# A minibinder on the strand and helices of a leucine-binding protein domain

The surface covered by this binder consists of an exposed β-strand, a largely hydrophobic patch formed by the helices on one side of it, and further strands and loops on the other. It belongs to a leucine-binding protein domain-containing protein from an unclassified Gemmatimonadota bacterium. All structures and outcomes described here were predicted by computation, and none was measured experimentally.

Target sequence: MTDLPSFEPFLRRLQQRGGADVLLIAGTATSARRILPTLDTVGIRPQVLGGDALAGLETTRGADGVVTSTAYLPDRPGERNQAFVAAYHAAYGAQPLDHRGAAAYDIVYLLARAIDAAGPNRRRLRDYLAGVGTASPAFEGVTGRIAFDPQGDVPTKTVVLGVLRNGLVVMAEDR

Starting binder sequence: DDDDDEEEIKLSDNINAFIYKSGDNKTVIIAFNLKDKKEEVEKLAKKALKKYIDDPEAALKALKSYLSS

In silico complex, binder last:
Amino acid sequence: MTDLPSFEPFLRRLQQRGGADVLLIAGTATSARRILPTLDTVGIRPQVLGGDALAGLETTRGADGVVTSTAYLPDRPGERNQAFVAAYHAAYGAQPLDHRGAAAYDIVYLLARAIDAAGPNRRRLRDYLAGVGTASPAFEGVTGRIAFDPQGDVPTKTVVLGVLRNGLVVMAEDR
Amino acid sequence: DDDDDEEEIKLSDNINAFIYKSGDNKTVIIAFNLKDKKEEVEKLAKKALKKYIDDPEAALKALKSYLSS
Repeated sequence: MTDLPSFEPFLRRLQQRGGADVLLIAGTATSARRILPTLDTVGIRPQVLGGDALAGLETTRGADGVVTSTAYLPDRPGERNQAFVAAYHAAYGAQPLDHRGAAAYDIVYLLARAIDAAGPNRRRLRDYLAGVGTASPAFEGVTGRIAFDPQGDVPTKTVVLGVLRNGLVVMAEDR
Repeated sequence: DDDDDEEEIKLSDNINAFIYKSGDNKTVIIAFNLKDKKEEVEKLAKKALKKYIDDPEAALKALKSYLSS
């Protein structure tokens, strides 16, 4: 809890060497929550990048402009996603929407489609799901396109880039 | 706390890392100074990301997006 090191000595040495243009953070949200304000305290302004642990830090001091990777962001373009976001907000108000909620939504609707097509028989459902993307059309979900390969795996893991801005995580342009 | 380990590593003239380990927890900070060597730094960053980052594909994608802007 407070047993993490002070990152300040390292960051001050960076500052003394002319700063840094890019800083990658791989660690827990707890580590990142300490590192980001320390950058501000030391007075260096690198472009900060990191994994999805940073996606929850949008209100942390020093978080503005930070780029994070994640599986889903609510402002993803597309009619299906826009309908999902609208329905979510209608049901839950301002509660945060994240990739777990989006994945659960997709799984429920994929199963509903499979039951409509194949019935509730366990073996027929399994066979139908295995054929999504080959024997039947891929499923266009809010988390992306879902299609299974011949081994029954989903070979694509969607990663999107978000930017922490004004207390929100918004889509970054993929370049 | 005596089991904690921290290390600062100069990976190259333009890349420095700080690594902290405590039990199963690991924090890695990699700092890049791009100066006038974007392509060379990208090559070194790819090597460093692969060695030090648990999710190097995501981190590399983020870095490439930044360097291309």

In the starting model, the binder's third strand paired with the target's strand, with Val28, Ile30 and Phe32 making backbone hydrogen bonds along target residues Asp21 to Ala26. On one side, binder Phe18, Tyr20 and Ile29 covered the target's patch around Pro5, Phe7 and Phe10, while binder Glu8 formed salt bridges with target Arg13 and Arg17. On the other, the binder's two helices lay over target Val22, Leu24 and Leu49.

Every substitution was made in the binder and judged against the working design, meaning the best one up to that step.

## Step 1: E42I

E42I was predicted to be tolerated, with no real gain. Glu42, in the binder's first helix, had made no steady contact, whereas isoleucine packed against target Val22 and Gln47. Meanwhile binder Leu34 lost its packing on target Asp21, and binder Phe18 on target Pro5, which may have offset the new hydrophobic contact. The starting sequence remained the working design.

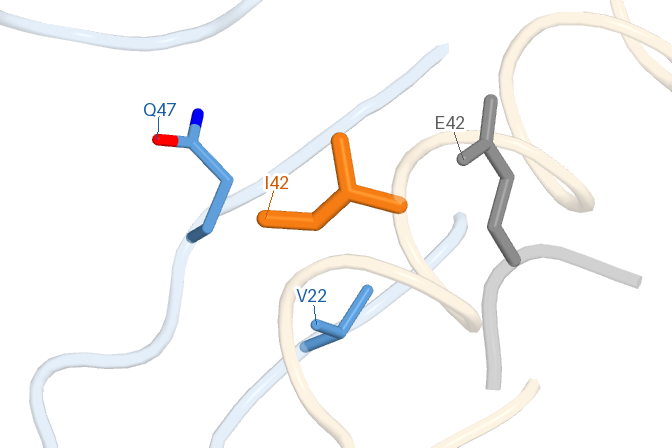
E42I near target Val22 and Gln47, with the old binder laid onto the new pose (old side chain gray, new side chain orange, target residues blue). In every panel, a dashed line is a polar contact in that particular model; the description keeps to bonds found in a majority of the models.

## Step 2: V28Y

With V28Y, computed binding stayed about level. This third-strand position bonded to target Ala26 through its backbone, which tyrosine did just as valine had. The pose shifted, and binder Glu6 took over from Glu8 against target Phe10 and Arg13, but the ring itself found no steady partner. The substitution was not kept.

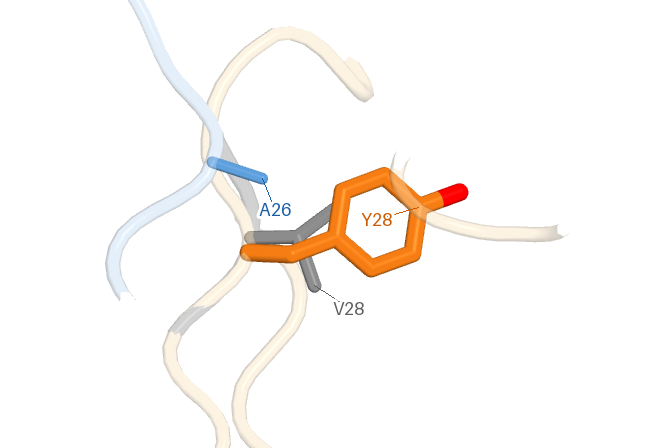
V28Y beside target Ala26.

## Step 3: V28A/K61R/Y66L

V28A/K61R/Y66L ranked about the same as the working design and was set aside. Ala28 preserved the backbone bond to target Ala26, again suggesting that the main chain was what mattered there. In the binder's second helix, Lys61 had only grazed target Val159 and Leu161, and arginine made no steady contact. Leu66 gave up the tyrosine's packing on target Val22 and Gln47, although binder Val41 now reached Val22 and may have compensated.

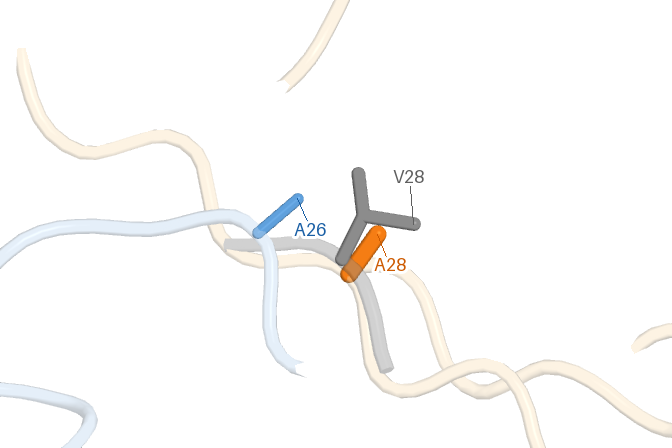
V28A beside target Ala26.

## Step 4: L34Y

Computed binding went up with L34Y. Leu34, in the loop after the third strand, had packed on target Asp21 and hydrogen-bonded to it through the backbone. Tyrosine did both and also reached target Val22, so the larger ring plausibly covered this end of the strand more fully.

Further away, binder Leu49 gained packing on target Ser69 and Leu161, while binder Asn16 and Tyr20 lost their hydrogen bonds to target Arg17 and Asp3. The L34Y variant became the working design.

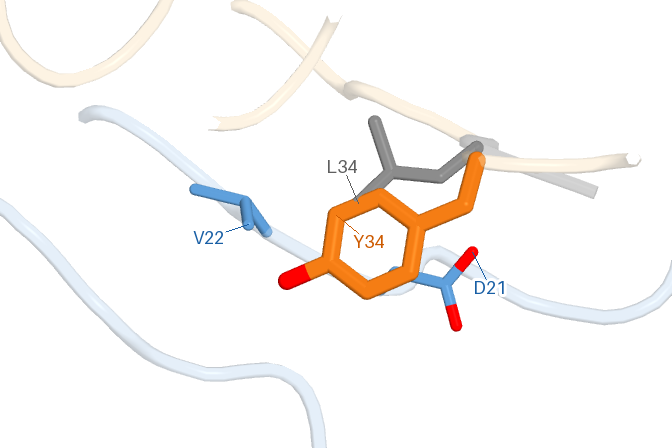
L34Y with target Asp21 and Val22.

## Step 5: Y34A

Y34A ranked worse, so the tyrosine stayed. Alanine retained the backbone bond and packing at target Asp21 but fell short of Val22, and binder Ile53 came away from target Leu24 and Ala26. Since leucine, tyrosine and alanine all made the backbone bond, the tyrosine's advantage probably came from its side chain.

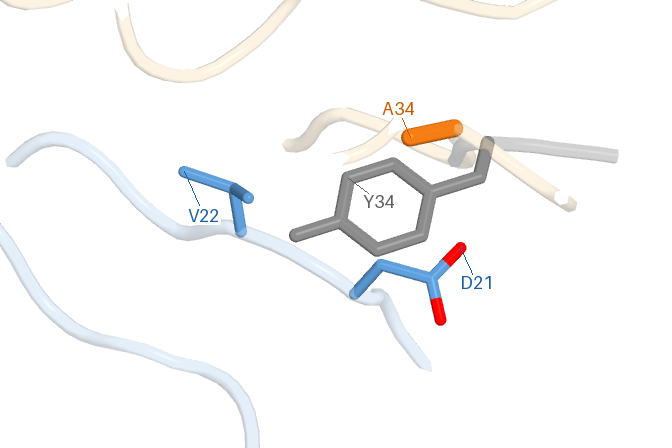
Y34A with target Asp21 and Val22.

## Step 6: E42I

Made in the design carrying Tyr34, E42I was predicted to be damaging. As in step 1, isoleucine replaced a glutamate with no steady contact and packed on target Val22 and Gln47. This time binder Tyr34 lost its packing on both Asp21 and Val22 of the target. The two side chains may have competed for the same corner, so that the new contact displaced a useful one. The working design was unchanged.

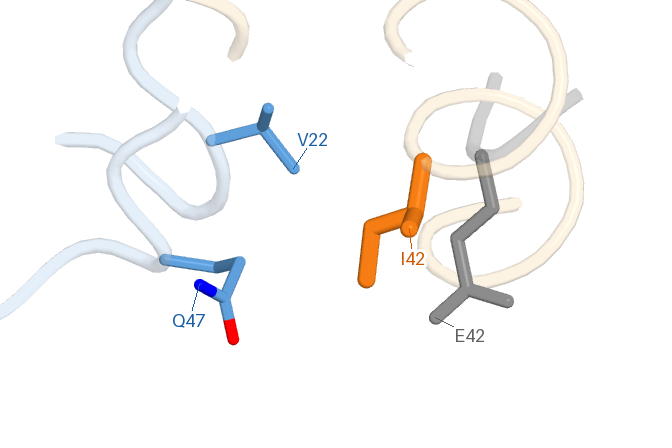
E42I with target Val22 and Gln47.

## Step 7: E8D/V28N/F32Y

Computed binding went down with E8D/V28N/F32Y, and the set was dropped. In the binder's first strand, Glu8 had held a salt bridge to target Arg17 in the working design; aspartate bridged to both Arg13 and Arg17 and packed on Phe10. Asn28 and Tyr32 preserved the strand pairing, and Tyr32 still packed on target Val22.

These contacts did not explain the decline. Asparagine suits a β-strand less well than valine, and a hydroxyl can be costly to bury, but neither substitution was tried alone.

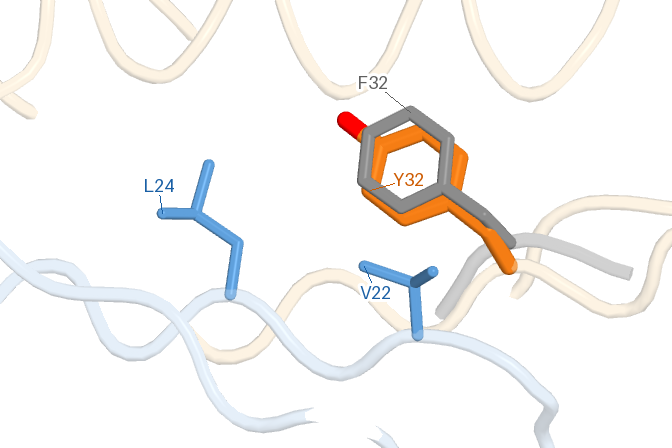
F32Y with target Val22 and Leu24.

## Step 8: N33K

N33K left computed binding essentially unchanged. Asn33, just past the binder's third strand, had only brushed target Gly19, Ala20 and Asp21. The longer lysine hydrogen-bonded to the backbone of target Gly18, but such a bond at the rim of an interface competes with water and may be worth little. Asparagine was retained.

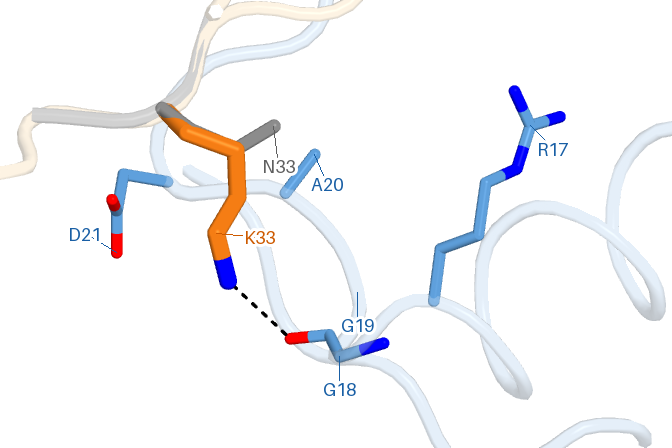
N33K beside the target stretch from Arg17 to Asp21.

## Step 9: E42I/A45V/A59I

The combination E42I/A45V/A59I was predicted to be advantageous and became the working design. The pose shifted, and Ile42, like the glutamate before it, now had no steady target contact. Also in the first helix, Ala45 had lightly touched target Val22, Leu24 and Leu49, while valine brushed only Leu24. In the second helix, Ala59 had made no steady contact, but isoleucine packed on target Ala26.

Binder Asn16 also gained packing on target Phe10 and a hydrogen bond to Arg17, whereas binder Tyr34 left target Val22. Ile59 offered the most visible explanation, but the larger hydrophobic residues might equally have reseated the helices together. No single substitution could be credited.

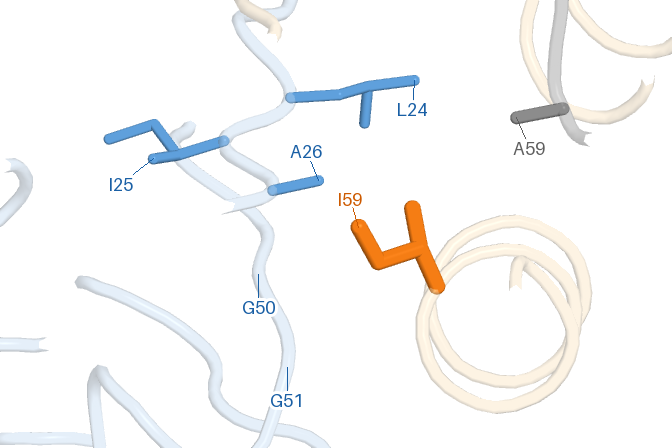
A59I near target Leu24, Ile25, Ala26, Gly50 and Gly51, with the old binder laid onto the new pose.

## Step 10: F18W

The F18W variant ranked level with the working design and was not adopted. From the binder's second strand, tryptophan packed on target Pro5, Phe7 and Phe10, the same partners phenylalanine had. The patch apparently accepted either aromatic ring without rewarding the extra size.

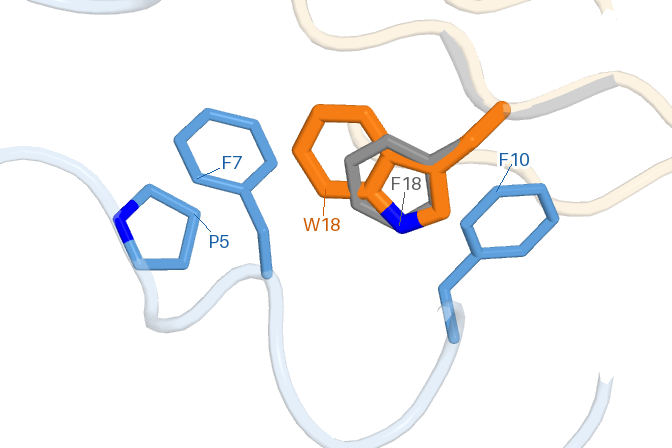
F18W against target Pro5, Phe7 and Phe10.

## Step 11: E6D

E6D was predicted to be tolerated but brought no benefit. Both acids, in the binder's first strand, made only glancing contact with target Pro5, so shortening the side chain probably disturbed little. Glu6 stayed.

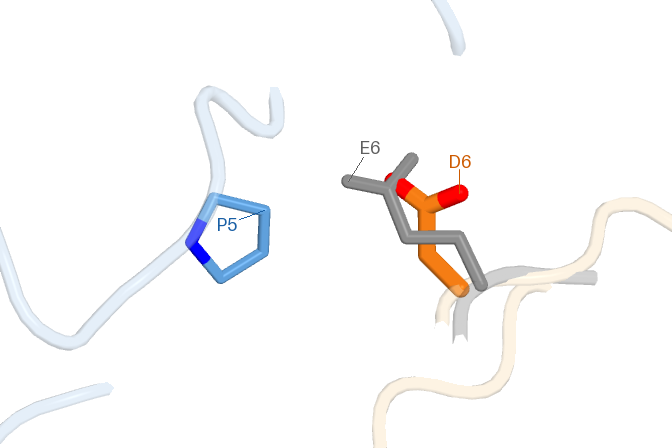
E6D near target Pro5.

## Step 12: N33D

N33D sent computed binding down. In the pose reached at step 9, Asn33 hydrogen-bonded to the backbone of target Gly19 and Asp21 and packed on Ala20 and Asp21. Aspartate has nearly the same shape, but it lacks the amide hydrogen-bond donor, and it placed a negative charge close to target Asp21.

The pose shifted, with binder Ala31 and Phe32 losing their packing on target Leu23 and Leu24. Repulsion and lost hydrogen bonding were the likely causes, consistent with the earlier tolerance of lysine, a positively charged donor. Asn33 was kept.

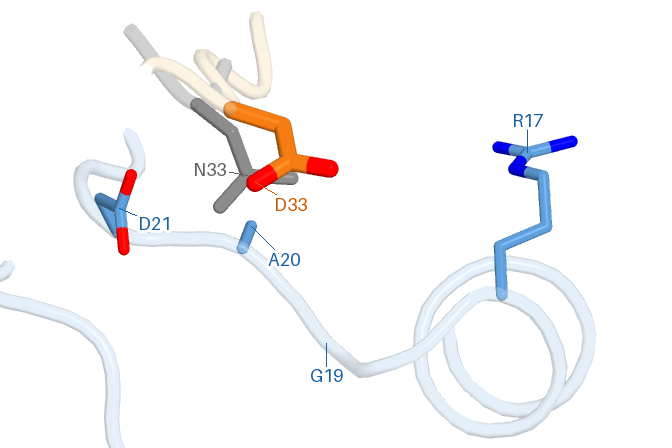
N33D with target Arg17, Gly19, Ala20 and Asp21.

## Step 13: F18N/Y20R/I29R

F18N/Y20R/I29R ranked far worse and was discarded. Of the target's Pro5, Phe7 and Phe10, which Phe18 had covered, Asn18 touched only Phe10. Tyr20 had packed on target Leu4 and Pro5 and bonded to the backbone of Asp3, whereas Arg20 merely skimmed Ser6. Arg29 kept the isoleucine's contacts with target Phe7 and Ile35 and added Ile25, but lost Phe10 and Leu23. Nearby, binder Thr27 came off target Phe7 and Ser31.

The three effects could not be separated. Together they put polar and charged groups on a greasy surface, which most likely accounted for the large drop.

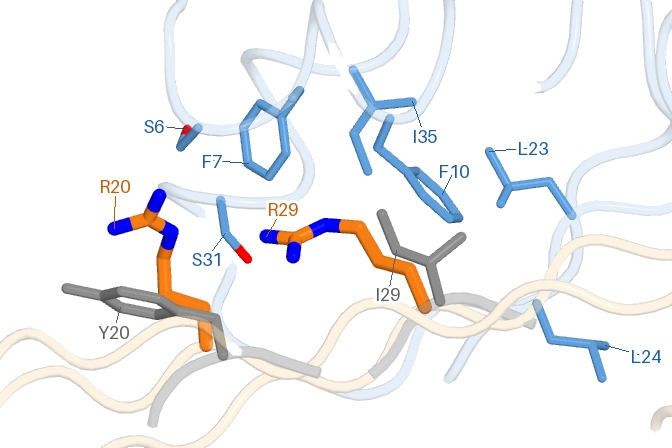
I29R and Y20R with target Ser6, Phe7, Phe10, Leu23, Leu24, Ser31 and Ile35.

## Step 14: N16Q

Computed binding held steady with N16Q. Asn16, in the second strand, had packed on target Phe10 and hydrogen-bonded to Arg17. Glutamine kept Phe10 and exchanged the hydrogen bond for packing on target Leu14, apparently an even trade. It was not carried forward.

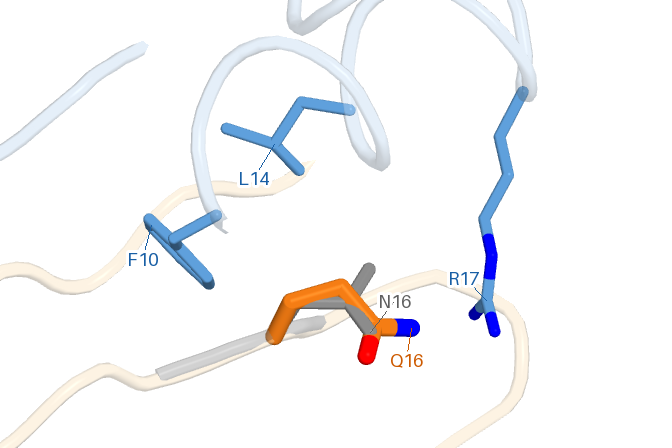
N16Q with target Phe10, Leu14 and Arg17.

## Step 15: S65T

S65T was predicted to make no real difference. Ser65, in the second helix, had sat at the fringe of target Leu161 and Arg175. Threonine, with its extra methyl group, packed on Leu161, but the binder's terminal Ser69 lost contact with target Arg175. The working design kept its serine.

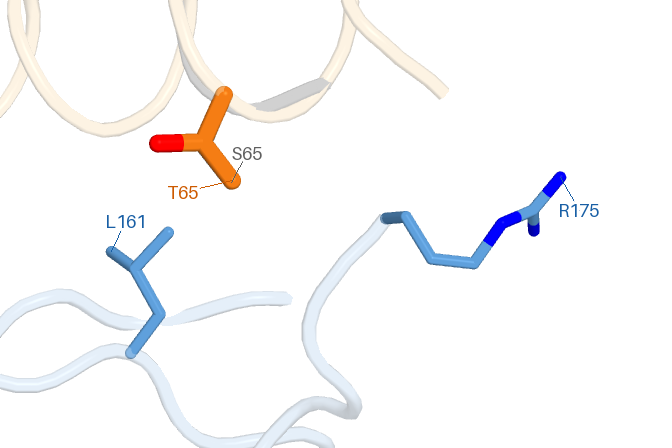
S65T near target Leu161 and Arg175.

## Step 16: D5E/N25G/I59L

D5E/N25G/I59L ranked worse and was not kept. Neither acid at binder position 5 had a steady target contact, and glycine at position 25 removed only the asparagine's faint touch on target Thr28. Leu59 packed on target Leu24, where isoleucine had packed on Ala26.

The pose shifted, and binder Glu8 and Asn16 came off target Phe10 as binder Glu6 moved onto it. The different branching of leucine may have changed how the helix sat, but the flexible glycine could also have contributed.

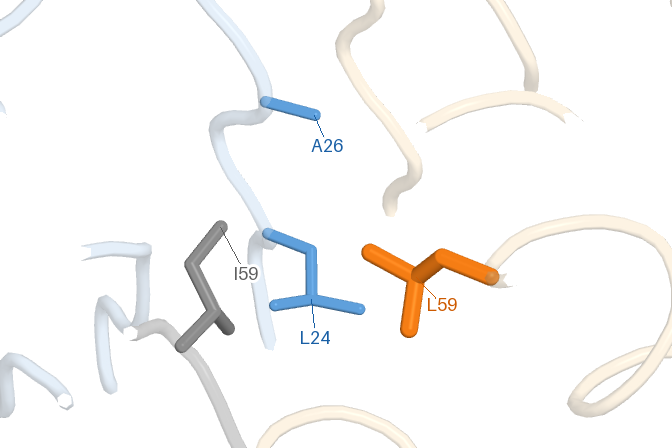
I59L with target Leu24 and Ala26, the old binder laid onto the new pose.

## The best design

The best design was the one from step 9, carrying L34Y/E42I/A45V/A59I. It ranked far better than the start, and its interface was predicted with confidence.

Final binder sequence: DDDDDEEEIKLSDNINAFIYKSGDNKTVIIAFNYKDKKEEVIKLVKKALKKYIDDPEAILKALKSYLSS

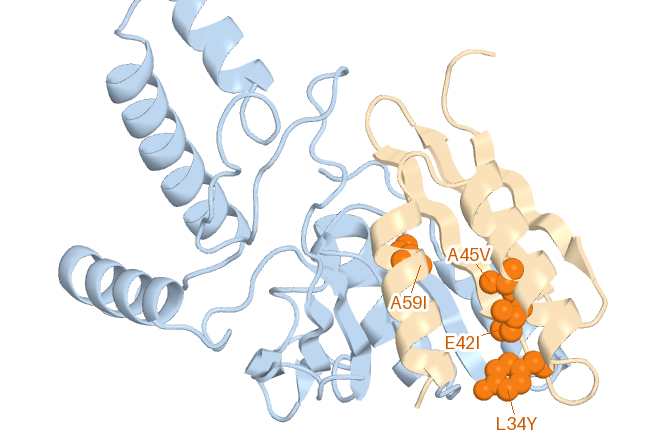
The whole final complex, with the target in pale blue, the binder in pale orange and the side chains that differ from the start as orange spheres.

## What this target wants from a binder

The predictions favored a strand paired with target Asp21 to Ala26 through the backbone of binder positions 28, 30 and 32, with some freedom of side chain at 28. Over the target's Pro5, Phe7 and Phe10 patch, they favored aromatics at binder positions 18 and 20 and an aliphatic residue at 29. An acid at binder position 8 complemented target Arg13 and Arg17, although its contribution was never isolated.

Beside target Asp21, the models preferred tyrosine to leucine or alanine at binder position 34, and a hydrogen-bond donor at 33. In the helices they favored Ile42, Val45 and Ile59 as a set, with binder Leu49, Ile59, Leu63 and Tyr66 covering target Leu24, Ala26 and Leu49.

The changes predicted to be worth avoiding were a negative charge next to target Asp21, wholesale polar replacement over the phenylalanine patch, and Ile42 added alongside Tyr34 without its two companions. A new contact alone often left computed binding no higher, so each was best weighed against what it displaced.